# A minibinder for a Pseudomonadota Arm DNA-binding domain

The site on this Arm DNA-binding domain-containing protein from Pseudomonadota posed a problem of polar chemistry. Its strands offered backbone hydrogen bonds, but they were surrounded by lysines, whose flexible hydrocarbon stems end in charges that water solvates well. A binder had to cover this surface while compensating the polar groups it buried.

Target sequence: MRLTDIAVKNAKPSEKPTKISDGKGLYLLVHPNGSKYWQAAYRFDGKQKVYSIGTYPAVSLAEARTSLLEMKSLLASGIDPLQQKRL

Starting 84-residue minibinder: QDEDEKLRIDRWFDDDGKGVIVQLERQRGNRIEVLGESYDPDGDIKEALRNILEALKNDLDNFSPATREQALKAIRVIEEILAQ

Computed backbone of the complex, before any changes:
Amino acid sequence: MRLTDIAVKNAKPSEKPTKISDGKGLYLLVHPNGSKYWQAAYRFDGKQKVYSIGTYPAVSLAEARTSLLEMKSLLASGIDPLQQKRL
Amino acid sequence: QDEDEKLRIDRWFDDDGKGVIVQLERQRGNRIEVLGESYDPDGDIKEALRNILEALKNDLDNFSPATREQALKAIRVIEEILAQ
């Protein structure tokens, strides 16, 4: 089930960190203190890794989805997005 | 209504591929609650699991009754994995 802008805005913190999936590896991480972060899980060379996109609301749902597509373009080119971040 | 609730171990590697982050997760639909997390710089998944196990045991009395029941199930599963 994909997120909506309303679901992202209204996501409430709980006692433990919570991930709310948007699909295709993208999720919103809601910290118990109320902070909200966009992350994307992916695989590179047989290992699962997590790419940090940015914080909500500075990064909107639409912008997070665009960043996910950019990350996947690097993967399709054989580039680890985390290594590109270091360059 | 009724949710399919799952306890699972998720893991991912840091950017150099050596260290590992391990999470104990409770999944309900598209929501995943992180019940415990540990990092091991040498990629030792069992050592990371031991740290999660210890933290769960230390926090048992702080959980709500429903969360405590899930934590006890998770402790049993982790102990079985570590005994192999």

Every structure and binding effect described here was predicted by computation, and none was measured.

In the starting model, the binder's first strand paired with the target at Gln48, while its third strand ran along target Pro17 and Lys19. Each mutant was built on, and compared with, the best design so far, called the reference.

## 1. V34I

V34I left computed binding about where it had been. On the binder's third strand, Val34 had paired its backbone with target Pro17 and rested against the ring. Isoleucine, also branched and well suited to strands, did the same and reached target Lys19 too. The extra contact brought no clear benefit, and the starting design remained the reference.

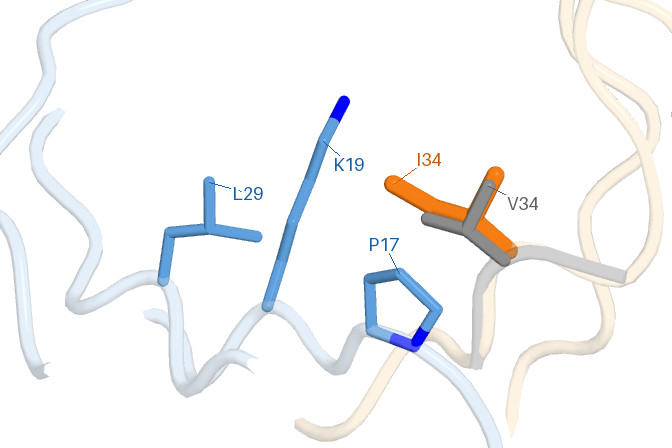
V34I near target Pro17, Lys19 and Leu29, with the old side chain gray, the new one orange and target residues blue. Throughout, dashed lines are the polar contacts of just the one model drawn; the text follows the consensus of the predictions, so the two can differ.

## 2. T67V

With T67V, the modelled interaction got stronger. Thr67, in the binder's second helix, had made no lasting target contact, whereas valine packed against target Glu15. Nearby, binder Phe63 settled against target Lys16 and binder Ser64 gained a backbone hydrogen bond with Glu15; farther off, binder Asp14 gained one with target Lys49. Exchanging a hydroxyl for a methyl probably helped this region sit against the target's loop. This mutant became the reference.

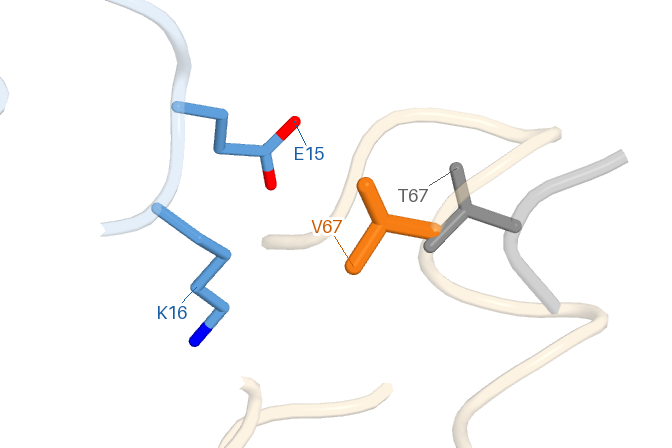
T67V beside target Glu15 and Lys16.

## 3. W12Y

W12Y made no appreciable difference to computed binding. Trp12, on the binder's first strand, had lain across target Ala41, Gln48, Lys49 and Val50. The smaller tyrosine gave up Ala41, kept the rest and hydrogen-bonded to target Lys19. Elsewhere, binder Asn30 gained a hydrogen bond to target Ser21 and binder Arg11 lost one to Gln48. These trades apparently balanced, and the reference stayed.

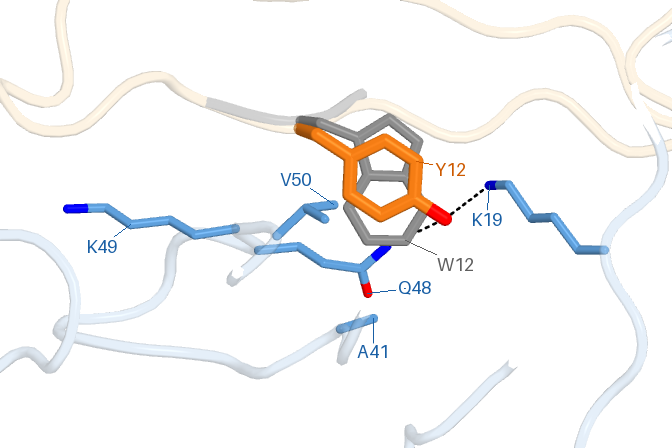
W12Y among target Lys19, Ala41, Gln48, Lys49 and Val50.

## 4. W12Q, D14I, D15Y and N62F

Combining W12Q, D14I, D15Y and N62F sent computed binding sharply down. Binder Gln12 retained only target Val50 from the tryptophan's broad footprint. In the following loop, Ile14 lost the backbone bond to target Lys49, and Tyr15 merely leaned on target Arg86, where aspartate had formed a salt bridge amid other contacts. Binder Phe62, in the first helix, found no stable partner, and the contacts with target Glu15 and Lys16 gained in mutant 2 vanished. Losing the aromatic ring and the charge pair plausibly hurt, but the effects could not be separated. The mutant was dropped.

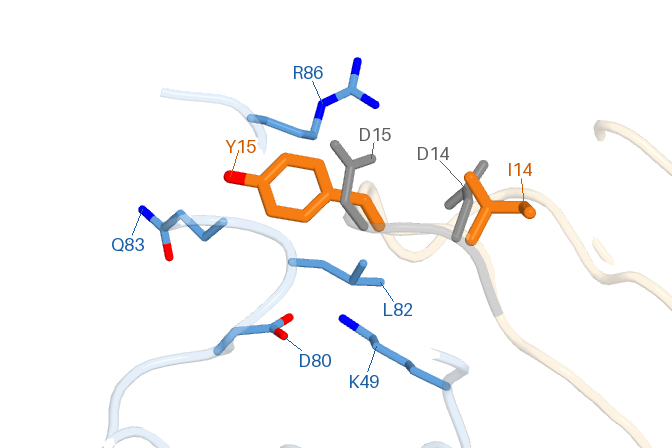
D15Y and D14I with target Lys49, Asp80, Leu82, Gln83 and Arg86.

## 5. F13T

The modelled interaction weakened with F13T. Like the phenylalanine before it on the binder's first strand, Thr13 paired its backbone with target Gln48 and touched target Lys47; it also reached Lys49. However, binder Asp14 and Asp15 lost their backbone bonds to Lys49. A broad ring probably covered the lysine stem and supported the adjoining loop better than a small polar group could. Phe13 was retained.

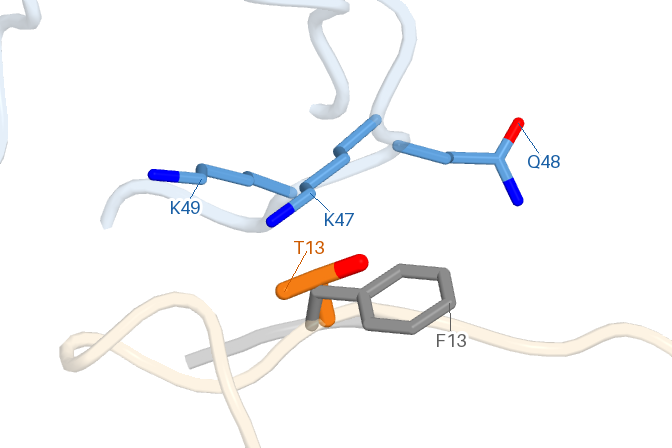
F13T next to target Lys47, Gln48 and Lys49.

## 6. W12Y, G17D, E33V and V34I

Computed binding went up when W12Y, G17D, E33V and V34I were introduced together. Binder Tyr12 and Ile34 reached target Lys19 as they had separately. In the binder's loop, Asp17 exchanged glycine's backbone bond with target Lys47 for packing there and a salt bridge with target Lys49. On the third strand, Val33 lay against target Lys16, whereas glutamate had only grazed target Ser14, Pro17 and Thr18.

Since W12Y and V34I had each been neutral, the new charge pair and the nonpolar contact were plausible sources of the gain, though neither was tested alone. All four mutations entered the reference.

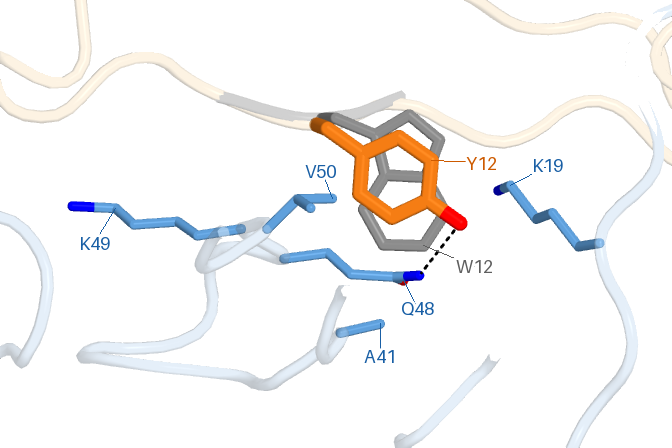
W12Y in this combination, with target Lys19, Ala41, Gln48, Lys49 and Val50.

## 7. F13K and R31N

Pairing F13K with R31N made the modelled interaction much weaker. Binder Lys13 preserved the contacts with target Lys47 and Gln48 but brought positive charge to an already basic patch. On the third strand, the short Asn31 only brushed target Ile20, against which arginine had packed. Binder Tyr12 also lost its bond to target Lys19. Repulsion and reduced packing may both have contributed, despite a new salt bridge between binder Asp17 and Lys47. Neither mutation was kept.

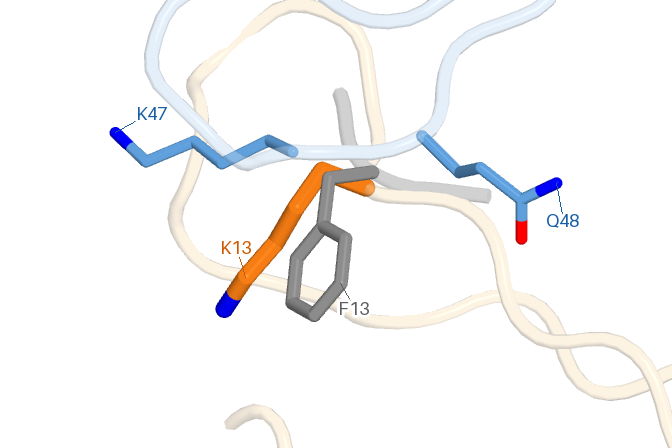
F13K beside target Lys47 and Gln48.

## 8. F13A, R31Y, I34V and S64D

After F13A, R31Y, I34V and S64D, computed binding fell steeply. The binder could no longer be placed reliably, so new contacts could not be read. In the reference, binder Phe13 had covered target Lys47, Arg31 had met target Ile20, and Ser64 had hydrogen-bonded to target Glu15. The mutant removed the ring, reshaped position 31 and risked setting one acid against another. Valine at 34 had been tolerated earlier and seemed the least likely cause. The reference was unchanged.

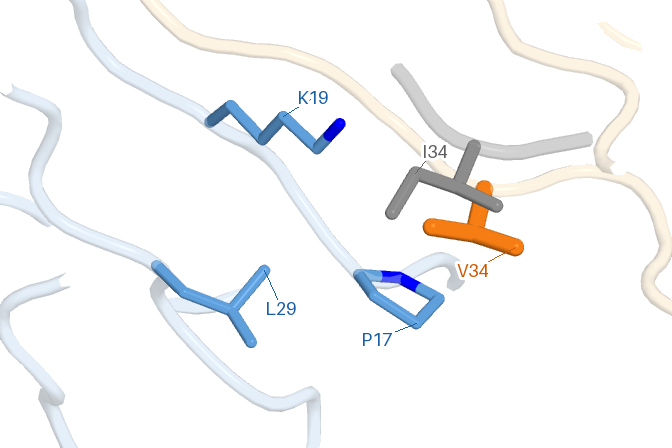
I34V laid onto the reference pose, near target Pro17, Lys19 and Leu29.

## 9. R31Q and L35N

R31Q with L35N greatly weakened the modelled interaction. Again, no trustworthy binding arrangement emerged. Both positions lay on the binder's third strand, where Arg31 had packed against target Ile20 and Leu35 had made a backbone bond with target Lys16. A shorter side chain at 31, or the poor strand former asparagine at 35, might have unsettled this edge. Both were discarded.

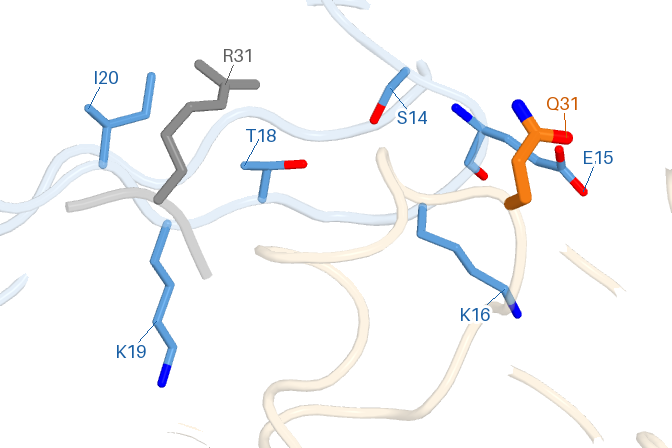
R31Q laid onto the reference pose, with target Ser14, Glu15, Lys16, Thr18, Lys19 and Ile20.

## 10. E69K

E69K lowered computed binding. Neither residue at this position in the binder's second helix held a target contact, yet binder Leu35 and Phe63 lost their hold on target Lys16, and binder Ser64 lost its backbone bond with target Glu15. The charge reversal may have shifted the helix or lessened attraction to the basic target, though the cause remained uncertain. Glu69 stayed.

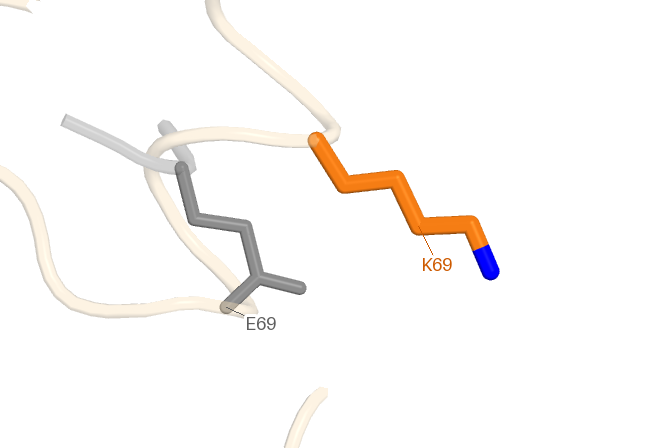
E69K with the old binder laid onto the new pose and no target residue close enough to draw.

## 11. D14G and A74G

The modelled interaction grew stronger with D14G and A74G. Binder Asp14 had only skimmed target Lys49, and glycine skimmed Lys49 and Leu82. Position 74, in the second helix, stayed out of contact. Binder Asp17 gained a backbone bond with target Lys47, although it also approached the like-charged target Asp80. Glycine at 14 may have let the loop settle more comfortably, but the contacts explained little and neither mutation was isolated. Both were carried forward.

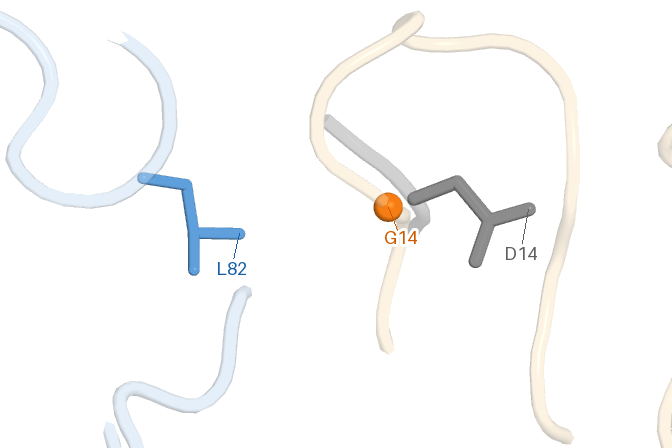
D14G near target Leu82.

## 12. F13Y, Q27R, V33L and E69A

Together, F13Y, Q27R, V33L and E69A left computed binding essentially level. Binder Tyr13 reproduced phenylalanine's contacts with target Lys47 and Gln48, and binder Leu33 took over the packing against target Lys16. Positions 27, on the second strand, and 69 remained out of contact. Unless effects cancelled, another aromatic ring served at 13, and removing the charge at 69 was milder than reversing it. The reference stood.

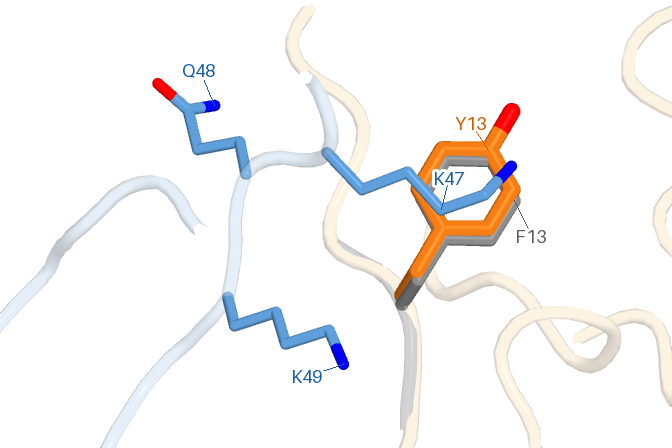
F13Y alongside target Lys47, Gln48 and Lys49.

## 13. V33L

On its own, V33L neither strengthened nor weakened the modelled interaction noticeably. Valine and leucine both lay against target Lys16 from the binder's third strand, suggesting that either supplied enough nonpolar surface for the lysine stem. Valine was kept.

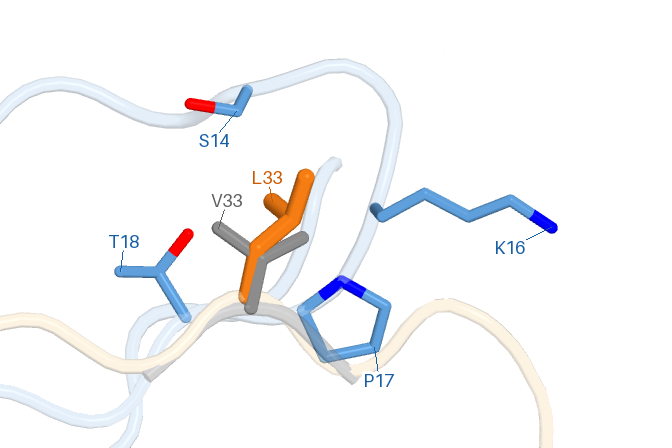
V33L with target Ser14, Lys16, Pro17 and Thr18.

## 14. E25L

Computed binding held roughly steady with E25L. Glu25, on the binder's second strand, had formed a salt bridge with target Lys19, and leucine made no persistent contact. Binder Tyr12 also lost its hydrogen bond to that lysine, and binder Ile32 its packing there. These interactions may have repaid little more than the cost of displacing water. The reference kept Glu25.

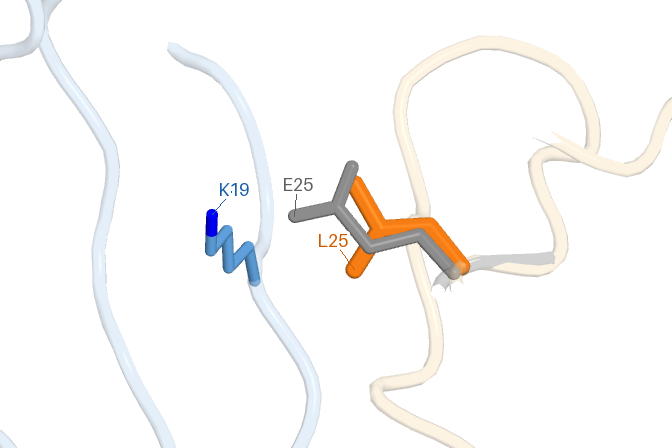
E25L near target Lys19.

## 15. I34A and L35Y

I34A and L35Y drove computed binding far down. Binder Ala34 still paired its backbone with target Pro17 but no longer packed against Pro17 or Lys19. Binder Tyr35 lost the backbone bond with target Lys16, leaving only a glancing contact, and binder Tyr12 let go of Lys19. Either the lost packing or the bulkier neighbour could have loosened the third strand. The pair was not adopted.

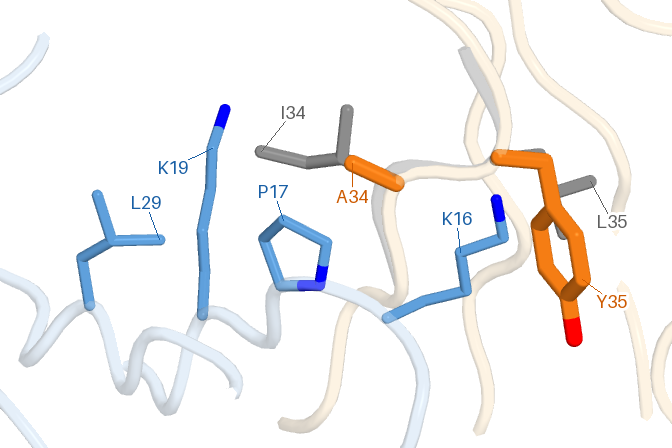
I34A and L35Y with target Lys16, Pro17, Lys19 and Leu29.

## 16. I32L

I32L produced a modelled interaction of much the same strength. On the binder's third strand, leucine preserved both the backbone pairing with target Lys19 and the packing against it. The branching pattern apparently mattered little at this size, and Ile32 remained.

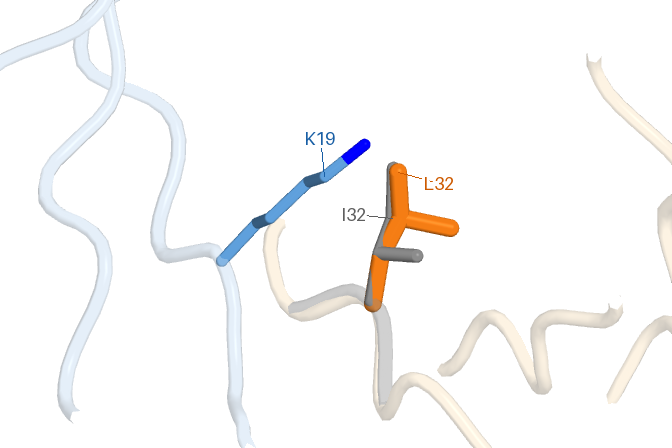
I32L against target Lys19.

## 17. Q23F and I32Y

A large drop in computed binding followed Q23F and I32Y. On the binder's second strand, Phe23 lost glutamine's hydrogen bond to target Lys19 and gained nothing in return. Binder Tyr32 kept isoleucine's contacts with that lysine, while the distant binder Asp15 lost its backbone bond with target Gln83. The added rings may have crowded Lys19 or deprived it of a polar partner, but their shares were unresolved. The reference was retained.

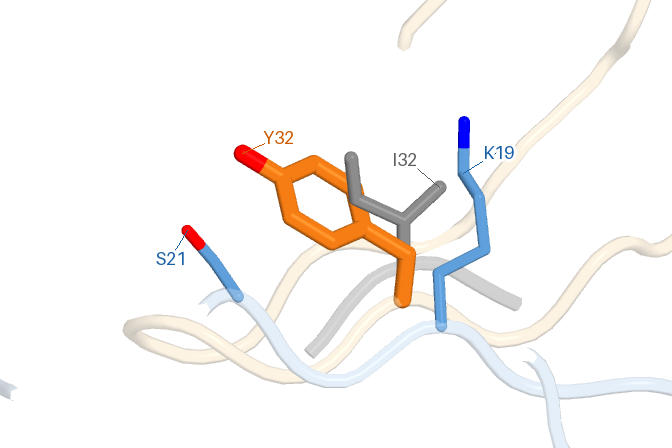
I32Y beside target Lys19 and Ser21.

## 18. Y12D and F13A

The modelled interaction became far weaker with Y12D and F13A, and no dependable placement of the binder was found. The mutations removed the first-strand rings that had covered target Lys47, Gln48, Lys49 and Val50. An added negative charge apparently could not replace that packing, even among lysines. The mutant was set aside.

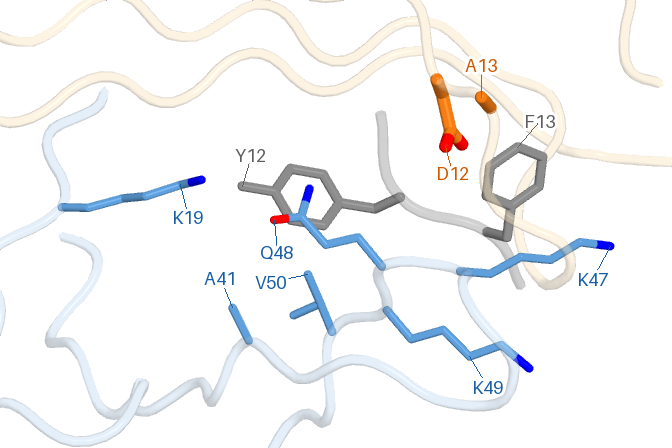
Y12D and F13A laid onto the reference pose, with target Lys19, Ala41, Lys47, Gln48, Lys49 and Val50.

## The final design and what the predictions favor

The best design was mutant 11, which carried W12Y, D14G, G17D, E33V, V34I, T67V and A74G. Its computed binding was far stronger than the starting design's, and its interface was predicted with confidence.

Final sequence: QDEDEKLRIDRYFGDDDKGVIVQLERQRGNRIVILGESYDPDGDIKEALRNILEALKNDLDNFSPAVREQALKGIRVIEEILAQ

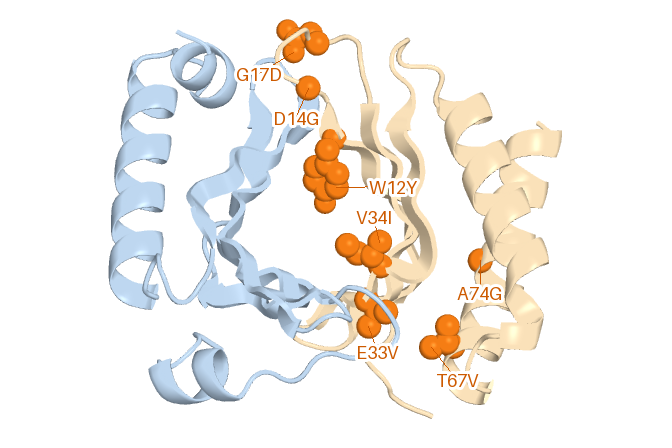
The final complex, with the target pale blue, the binder pale orange and side chains that differ from the start as orange spheres.

The predictions favored backbone pairing along both target segments, supported by side chains that covered the lysine stems. Against target Lys47 to Val50, this meant aromatic rings at binder positions 12 (tryptophan or tyrosine) and 13 (phenylalanine, or probably tyrosine). Along target Lys16 to Lys19, it meant medium aliphatic residues: isoleucine or leucine at 32, valine or leucine at 33, and valine or isoleucine at 34. Valine at binder position 67, against target Glu15, was the only mutation to raise computed binding by itself.

The best model paired binder Asp15 with target Arg86 and binder Asp17 with target Lys49, although neither was tested alone, and the salt bridge from binder Glu25 was dispensable. Binder Gln23, Arg31 and Leu35 looked worth keeping, since every mutant that replaced them fared far worse, always alongside other mutations.

The predictions argued against small or charged residues at binder positions 12 and 13, and against lysine at 69. With less certainty, they also disfavored alanine at 34, an acid at 64 facing target Glu15, and added rings at 23 and 32 around target Lys19.